# Mutating a nanobody against an outer membrane beta-barrel protein

The starting design was a 119-residue nanobody that sat mostly on the loops of its target, an outer membrane beta-barrel protein from the Bacteroidota/Chlorobiota group. Nothing was measured; all structures and outcomes here were computed.

Target sequence: MKHLRHSLLLGTLLLATMVRAQEVQLGADVVSRYIWRGTDFGESMSVQPGLSLSVGALTVGTWASYAISAPGAGANEHDLYLSLSFGAVSIGVTDYYFPAPGGPGFFDFDDNGEGAHYLEPFLQISGPETAPFTLFAGFFAHNDPDNSIYLEGQFPFVVNGVEMGLTVGVVAGESGFYNTGGVALVNLGLSASRTIQITESFGLPVFVRYILNPNPRVERSYLVFGFSL

Starting nanobody: EVQLVESGGGLVQAGGSLRLFCAASGFTVSNSNMAWLRQAPGKRREWVALIRSGGNTEYAKSVKDRFTISRDNAKNTVSLQMNSLKPEDTAIYFCAKVAGPTRPAITSWGQGTQVTVSS

Computed backbone of the complex, before any changes:
């Protein structure tokens, strides 16, 4: 999900935990605007906590995005996920829940856009340390009448000590969920990150992302700032 | 503060027409996805119509070809033209601002306006 799509954290966790029996990961991002797979969650900053537990190949976790501006400015999301990792390959399922006033309750598992849960089985392939890429494919197996398919590549690189990343994301057909009329490039991103030293003992990871959604039904760009705790 | 105020509800005979209005403040409707939903007594709230910021529209199967969502950007309003009304259309109708991927990501609702269709 968002932690899985921002696979740098998950990828780093998977590499670090391949030799460990158990690990708990927790943290939070703060972003100036929540853009997910080219989708705009509204005119609000968001606080995005995450928590996961890894045991051997298995990871289970939760992630959320909570809009912090005045009520009605942005949308919220709460995800549950699990994955199994086997070297360069991970498979799993993300359960997306979008809480909203008057929306379906959390235990509503109806289909066809009526229920609270969008279930997305996925496959992720990670490149070696010498060419670290991430390829993601997922599709909605539940609650999305279009069974929308999303494909994404992430390609990190370094320029003068600054960690950079290129993201390319495609929806593979018509989708009400992603607002596409056919195959469309929906997520073209360039990111830069670094750690700002606040004190001798505390560094703050910060990032900036330029995101373009060239889907003819959207045609928007965004510049997002954020930091990680 | 985002506010949505619905109006135009009332009592109408089956086969008749009604036009609902939604006045928006605190944001620009043309920059947002906007929706109408309804809730009949004892039923869950259901989506009715959606107009996205780019202008494309989508309708629930039960109202397609009978209802039309539109917006007036100069007045910052959204409307729902309802034709060929049936008793099954009796409900409280809500205007909503939508963010995120689709209909489940409603960010704000109005207080609603009652539509009653008599047989």

Numbering runs sequentially along each chain, without an antibody scheme. The binder's CDR3 lay at the center, with Pro101 nestled among target Thr39, Phe41, Phe98 and Phe177. CDR2 reached target Gly176 and Asn179, while framework Arg44 formed salt bridges with target Asp108 and Asp110.

Each variant was built from, and compared with, the best design so far, called the reference.

## 1. Arg52 to Tyr

Binder Arg52, in CDR2, hydrogen-bonded to target Asn179 and the Gly176 backbone. With Tyr there, the binder was predicted to grip the target better, and this became the reference.

Tyr kept the Gly176 bond and rested against Asn179 without bonding to it. Binder Thr102 also gained a bond to target Gly176. A rigid ring may suit this loop better than a flexible, charged chain.

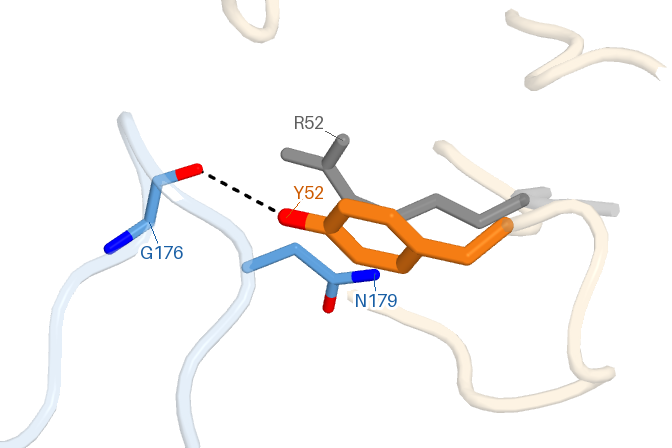
Arg52 to Tyr, with the old side chain in gray, the new one in orange, and target Gly176 and Asn179 in blue. In every panel, a dashed line is a polar contact in that particular model; the discussion ignores those that don't recur across predictions.

## 2. Pro101 to Arg

In the reference, CDR3 Pro101 sat among target Trp36, Thr39, Phe41, Phe98 and Phe177. Modelling Arg here suggested far poorer binding, and the mutation was dropped.

The variant could not be placed reliably, so its contacts were unknown. A long, charged side chain was probably a poor match for this largely aromatic pocket.

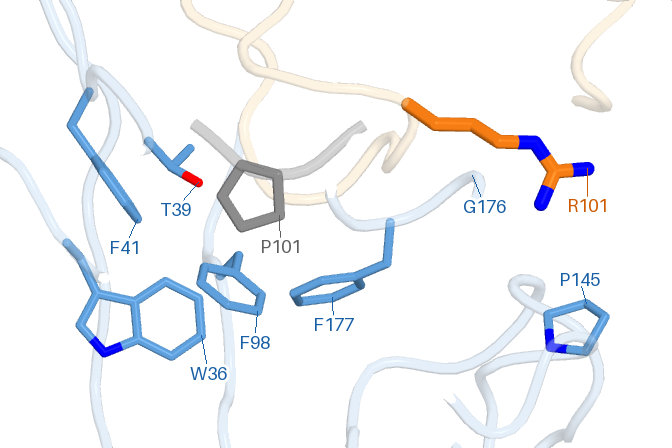
Pro101 to Arg, laid onto the earlier pose, with target Trp36, Phe41, Phe98 and Phe177.

## 3. Asn56 to His and Pro104 to Ala

CDR2 Asn56 hydrogen-bonded to target Asn179 and touched Arg217, while CDR3 Pro104 lay against target Phe98 and Tyr118. Together, these mutations tended to leave predicted binding alone, so the reference stayed.

His56 bonded to target Arg217 instead, Ala104 kept the proline's partners, and binder Ala105 gained contact with target Phe98. The new interactions seemed roughly equivalent to the old.

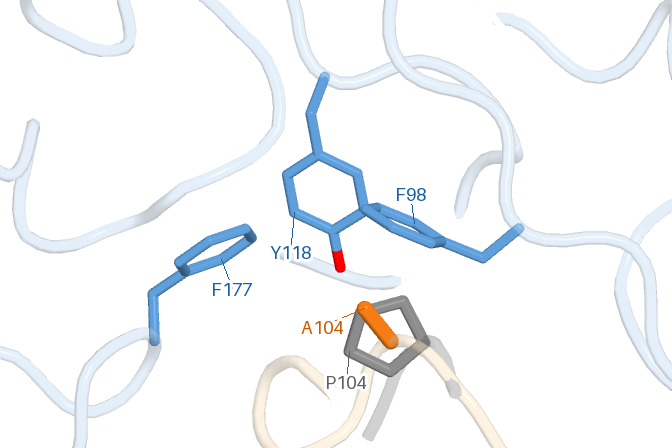
Pro104 to Ala from the paired variant, with target Phe98, Tyr118 and Phe177.

## 4. Pro104 to Ala

This variant changed only binder Pro104, beside target Phe98 and the strand residue Tyr118. Relative to the reference, it was expected to bind about the same, and it was not adopted.

Ala reached both aromatic residues, suggesting that a small nonpolar side chain was enough and the proline ring was dispensable.

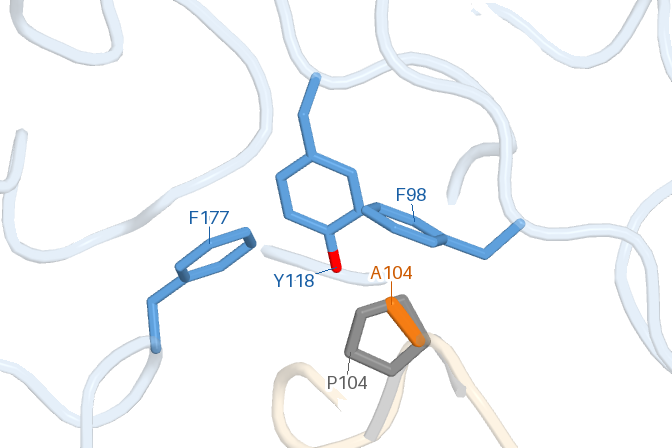
Pro104 to Ala alone, with target Phe98, Tyr118 and Phe177.

## 5. Asn56 to His

Binder Asn56 lay against target Asn179 and Arg217. When His alone was introduced, computed binding stayed about flat, and Asn was retained.

The hydrogen bond again moved from Asn179 to Arg217, and binder Tyr52 lost its bond to target Gly176. This polar spot apparently accepted either arrangement.

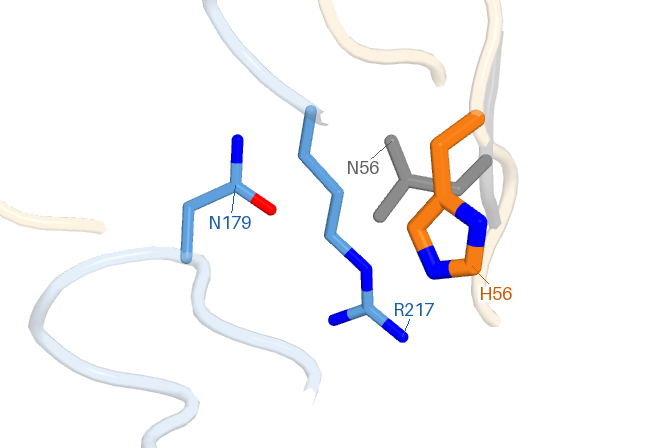
Asn56 to His, with target Asn179 and Arg217.

## 6. Gly100 to Ile

CDR3 Gly100 made a backbone-to-backbone hydrogen bond with target Asp40. With Ile in its place, the modelled grip was far worse, and the reference stood.

The bond disappeared, and Ile pressed against target Thr39, Phe41, Phe98 and Phe177. Binder Pro101 lost target Phe41 and Phe98 and picked up Asn179. Ile seemed to have crowded the proline out of its seat, so the added hydrophobic contact came at a high price.

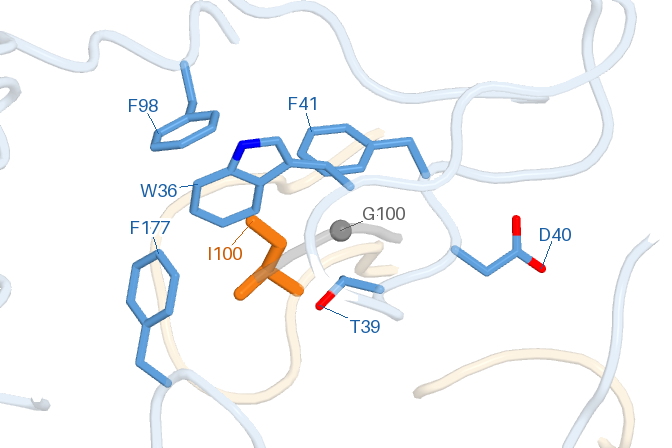
Gly100 to Ile, with target Thr39, Asp40, Phe41, Phe98 and Phe177.

## 7. Thr102 to Phe and Pro104 to Ala

CDR3 Thr102 hydrogen-bonded to the backbones of target Gly176 and Phe177, and binder Pro104 touched target Phe98 and Tyr118. The prediction for this pair suggested better binding, and both mutations entered the reference.

Phe102 kept the main-chain bond with Phe177 and lay against Gly176 instead of bonding to it. Ala104 held the same partners as Pro. Since Ala104 alone had been neutral, Phe102 probably supplied the gain, perhaps because glycine leaves backbone exposed for a flat ring to cover.

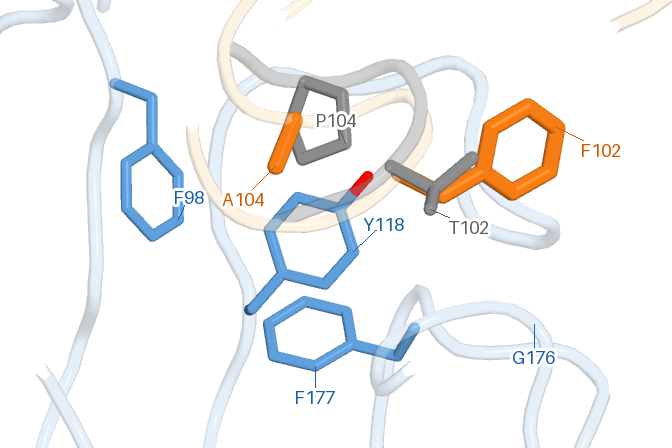
Thr102 to Phe and Pro104 to Ala, with target Phe98, Tyr118, Gly176 and Phe177.

## 8. Phe102 to Asn

Binder Phe102 now covered target Gly176 and shared a backbone bond with Phe177. Swapping it for Asn tended to worsen predicted binding, so Phe stayed.

Asn touched both residues, kept the backbone bond and restored a hydrogen bond to Gly176. Thr and Asn both made that bond, yet both trailed Phe. A polar group must shed water to bond, which may have made nonpolar coverage the better bargain.

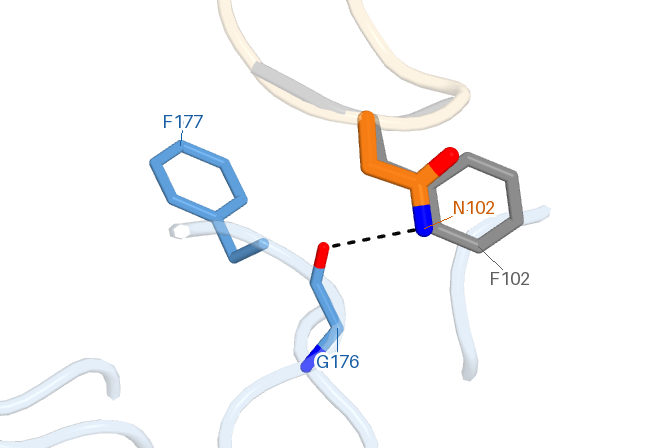
Phe102 to Asn, with target Gly176 and Phe177.

## 9. Lys97 to Arg

Binder Lys97, at the base of CDR3, hydrogen-bonded to the backbone of target Gly72. Relative to the reference, the Arg variant was predicted to bind worse and was set aside.

Arg carried the same charge and made the same bond, so the contacts did not explain the loss.

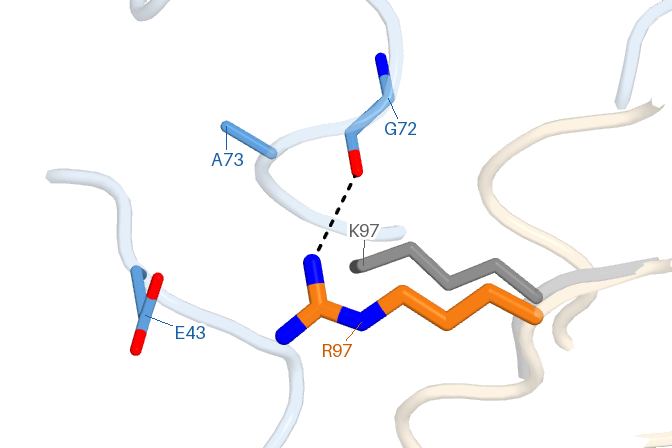
Lys97 to Arg, with target Glu43, Gly72 and Ala73.

## 10. Ala99 to Val

CDR3 Ala99 rested on target Phe41. When it became Val, computed binding went down, and Ala was kept.

Val touched target Ala75 as well as Phe41, but its neighbors rearranged. Binder Phe102 left target Gly176 for Trp36, Phe41 and Phe98, binder Pro101 lost target Phe98, and binder Arg44 lost a bond to the target's Glu114 backbone. The extra bulk probably shifted how the loop sat.

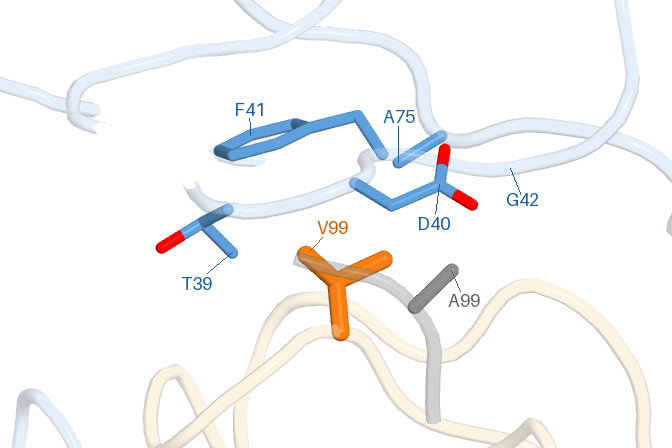
Ala99 to Val, with target Asp40, Phe41 and Ala75.

## 11. Tyr52 to Arg and Thr107 to Ser

Binder Tyr52 contacted target Gly176 and Asn179. CDR3 Thr107 bonded to the target's Gly72 backbone and fitted against Gly72, Gly74 and Ala75. With both mutations, the binder was expected to grip worse, and neither was kept.

Arg52 bonded to Gly176 but leaned on it and target Phe177 rather than Asn179. Ser107 kept its hydrogen bond but lost the snug fit against Gly72. This variant alone could not apportion the blame.

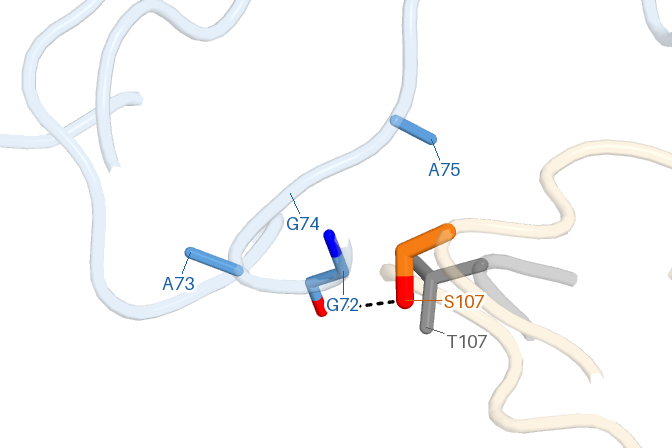
Thr107 to Ser from the paired variant, with target Gly72, Gly74 and Ala75.

## 12. Thr107 to Ser

Here binder Thr107, against target Gly72, Gly74 and Ala75, was changed by itself. Modelling Ser suggested poorer binding, so Thr remained.

Again the hydrogen bond survived while packing against Gly72 did not. Binder Lys97 also lost its bond to that glycine, and binder Pro101 and Phe102 came away from target Phe98 and Gly176, respectively. Threonine's methyl group likely helped brace CDR3.

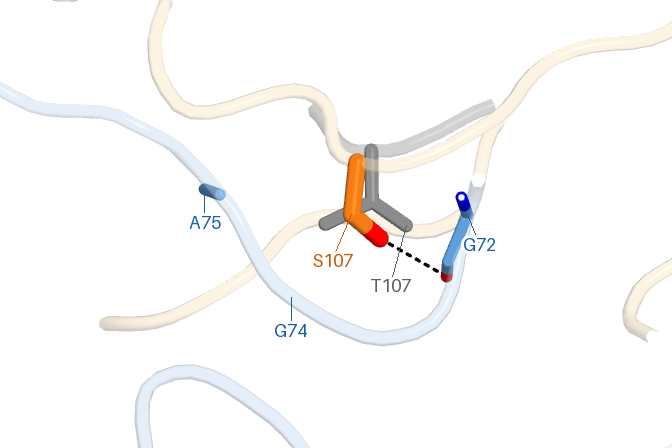
Thr107 to Ser alone, with target Gly72, Gly74 and Ala75.

## 13. Glu58 to Trp and Ala105 to Leu

CDR2 Glu58 only grazed target Gly176 and Arg217, while CDR3 Ala105 touched target Phe98. Enlarging both worsened predicted binding sharply, and the pair was discarded.

Trp58 found no consistent partner. Leu105 reached target Phe41, Ala75 and Phe98, but binder Pro101 lost target Phe98 and binder Thr107 lost target Gly74. Crowding by Leu was plausible, though neither mutation was tested alone.

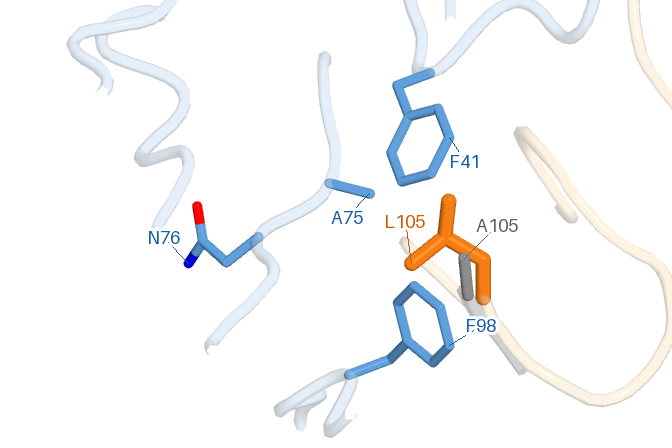
Ala105 to Leu, with target Phe41, Ala75, Asn76 and Phe98.

## 14. Ala104 to Val

Binder Ala104 lay against target Phe98 and Tyr118. Compared with the reference, the Val variant was predicted to bind worse and was dropped.

Val kept Tyr118 but lost Phe98, while binder Phe102 gained packing against target Phe177. Since Pro and Ala both fitted, the trouble may have been valine's branched shape.

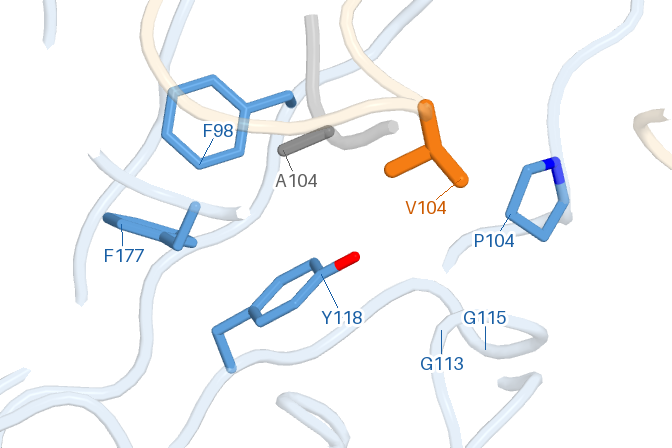
Ala104 to Val, with target Phe98, Tyr118 and Phe177.

## 15. Tyr52 to Ser and Arg103 to Phe

Binder Tyr52 bonded to target Gly176 and rested on Asn179, whereas CDR3 Arg103 merely brushed target Asn112, Tyr118 and Pro145. When both were replaced, computed binding fell, and the reference held.

Ser52 only skimmed target Asn179 and Arg217, and Phe103 hardly reached Tyr118. Binder Asn56 lost its bond to target Asn179, although binder Glu58 gained a salt bridge with target Arg217. Losing the tyrosine ring could explain the drop, but Phe103 may have contributed.

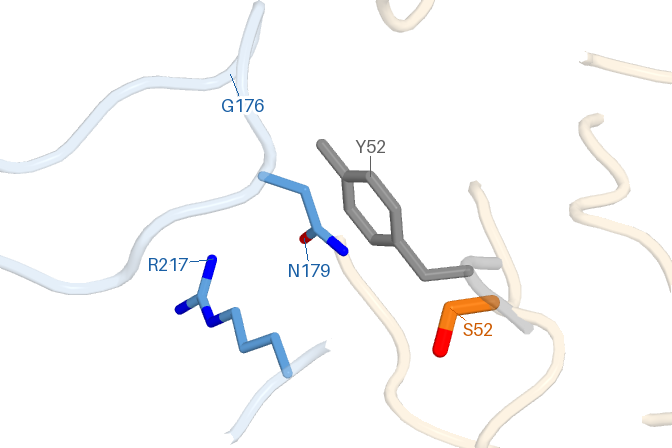
Tyr52 to Ser, with target Gly176, Asn179 and Arg217.

## The final design and what this target wants

The best design was variant 7, carrying Arg52 to Tyr, Thr102 to Phe and Pro104 to Ala. It was predicted to bind far better than the start, with moderate confidence in the modelled interface.

Final nanobody: EVQLVESGGGLVQAGGSLRLFCAASGFTVSNSNMAWLRQAPGKRREWVALIYSGGNTEYAKSVKDRFTISRDNAKNTVSLQMNSLKPEDTAIYFCAKVAGPFRAAITSWGQGTQVTVSS

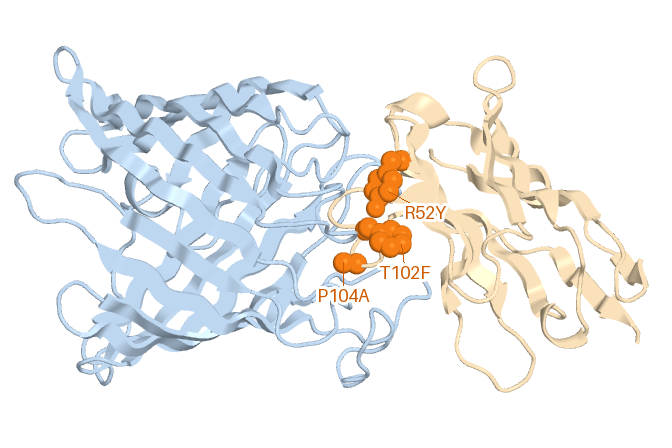
The final complex, with the target in pale blue, the binder in pale orange and the mutated side chains as orange spheres.

The predictions favored a closely fitted CDR3, with Gly100 bonded to target Asp40, Pro101 in the aromatic pocket and Phe102 over target Gly176. Around that core they preferred a small Ala99, Ala or Pro at 104, and Lys97 and Thr107 holding the target's Gly72 loop. In CDR2 they favored aromatic Tyr52 and accepted polar Asn or His at 56. Framework Arg44, never varied, paired with target Asp108, Asp110 and Glu114.

On the binder, the predictions argued against Arg at 97 or 101, branched side chains at 99, 100 or 104, small polar residues at 102, Ser at 107, and enlarging 58 and 105 together. Above all, they disfavored new contacts that came at the expense of the binder's Pro101 seat.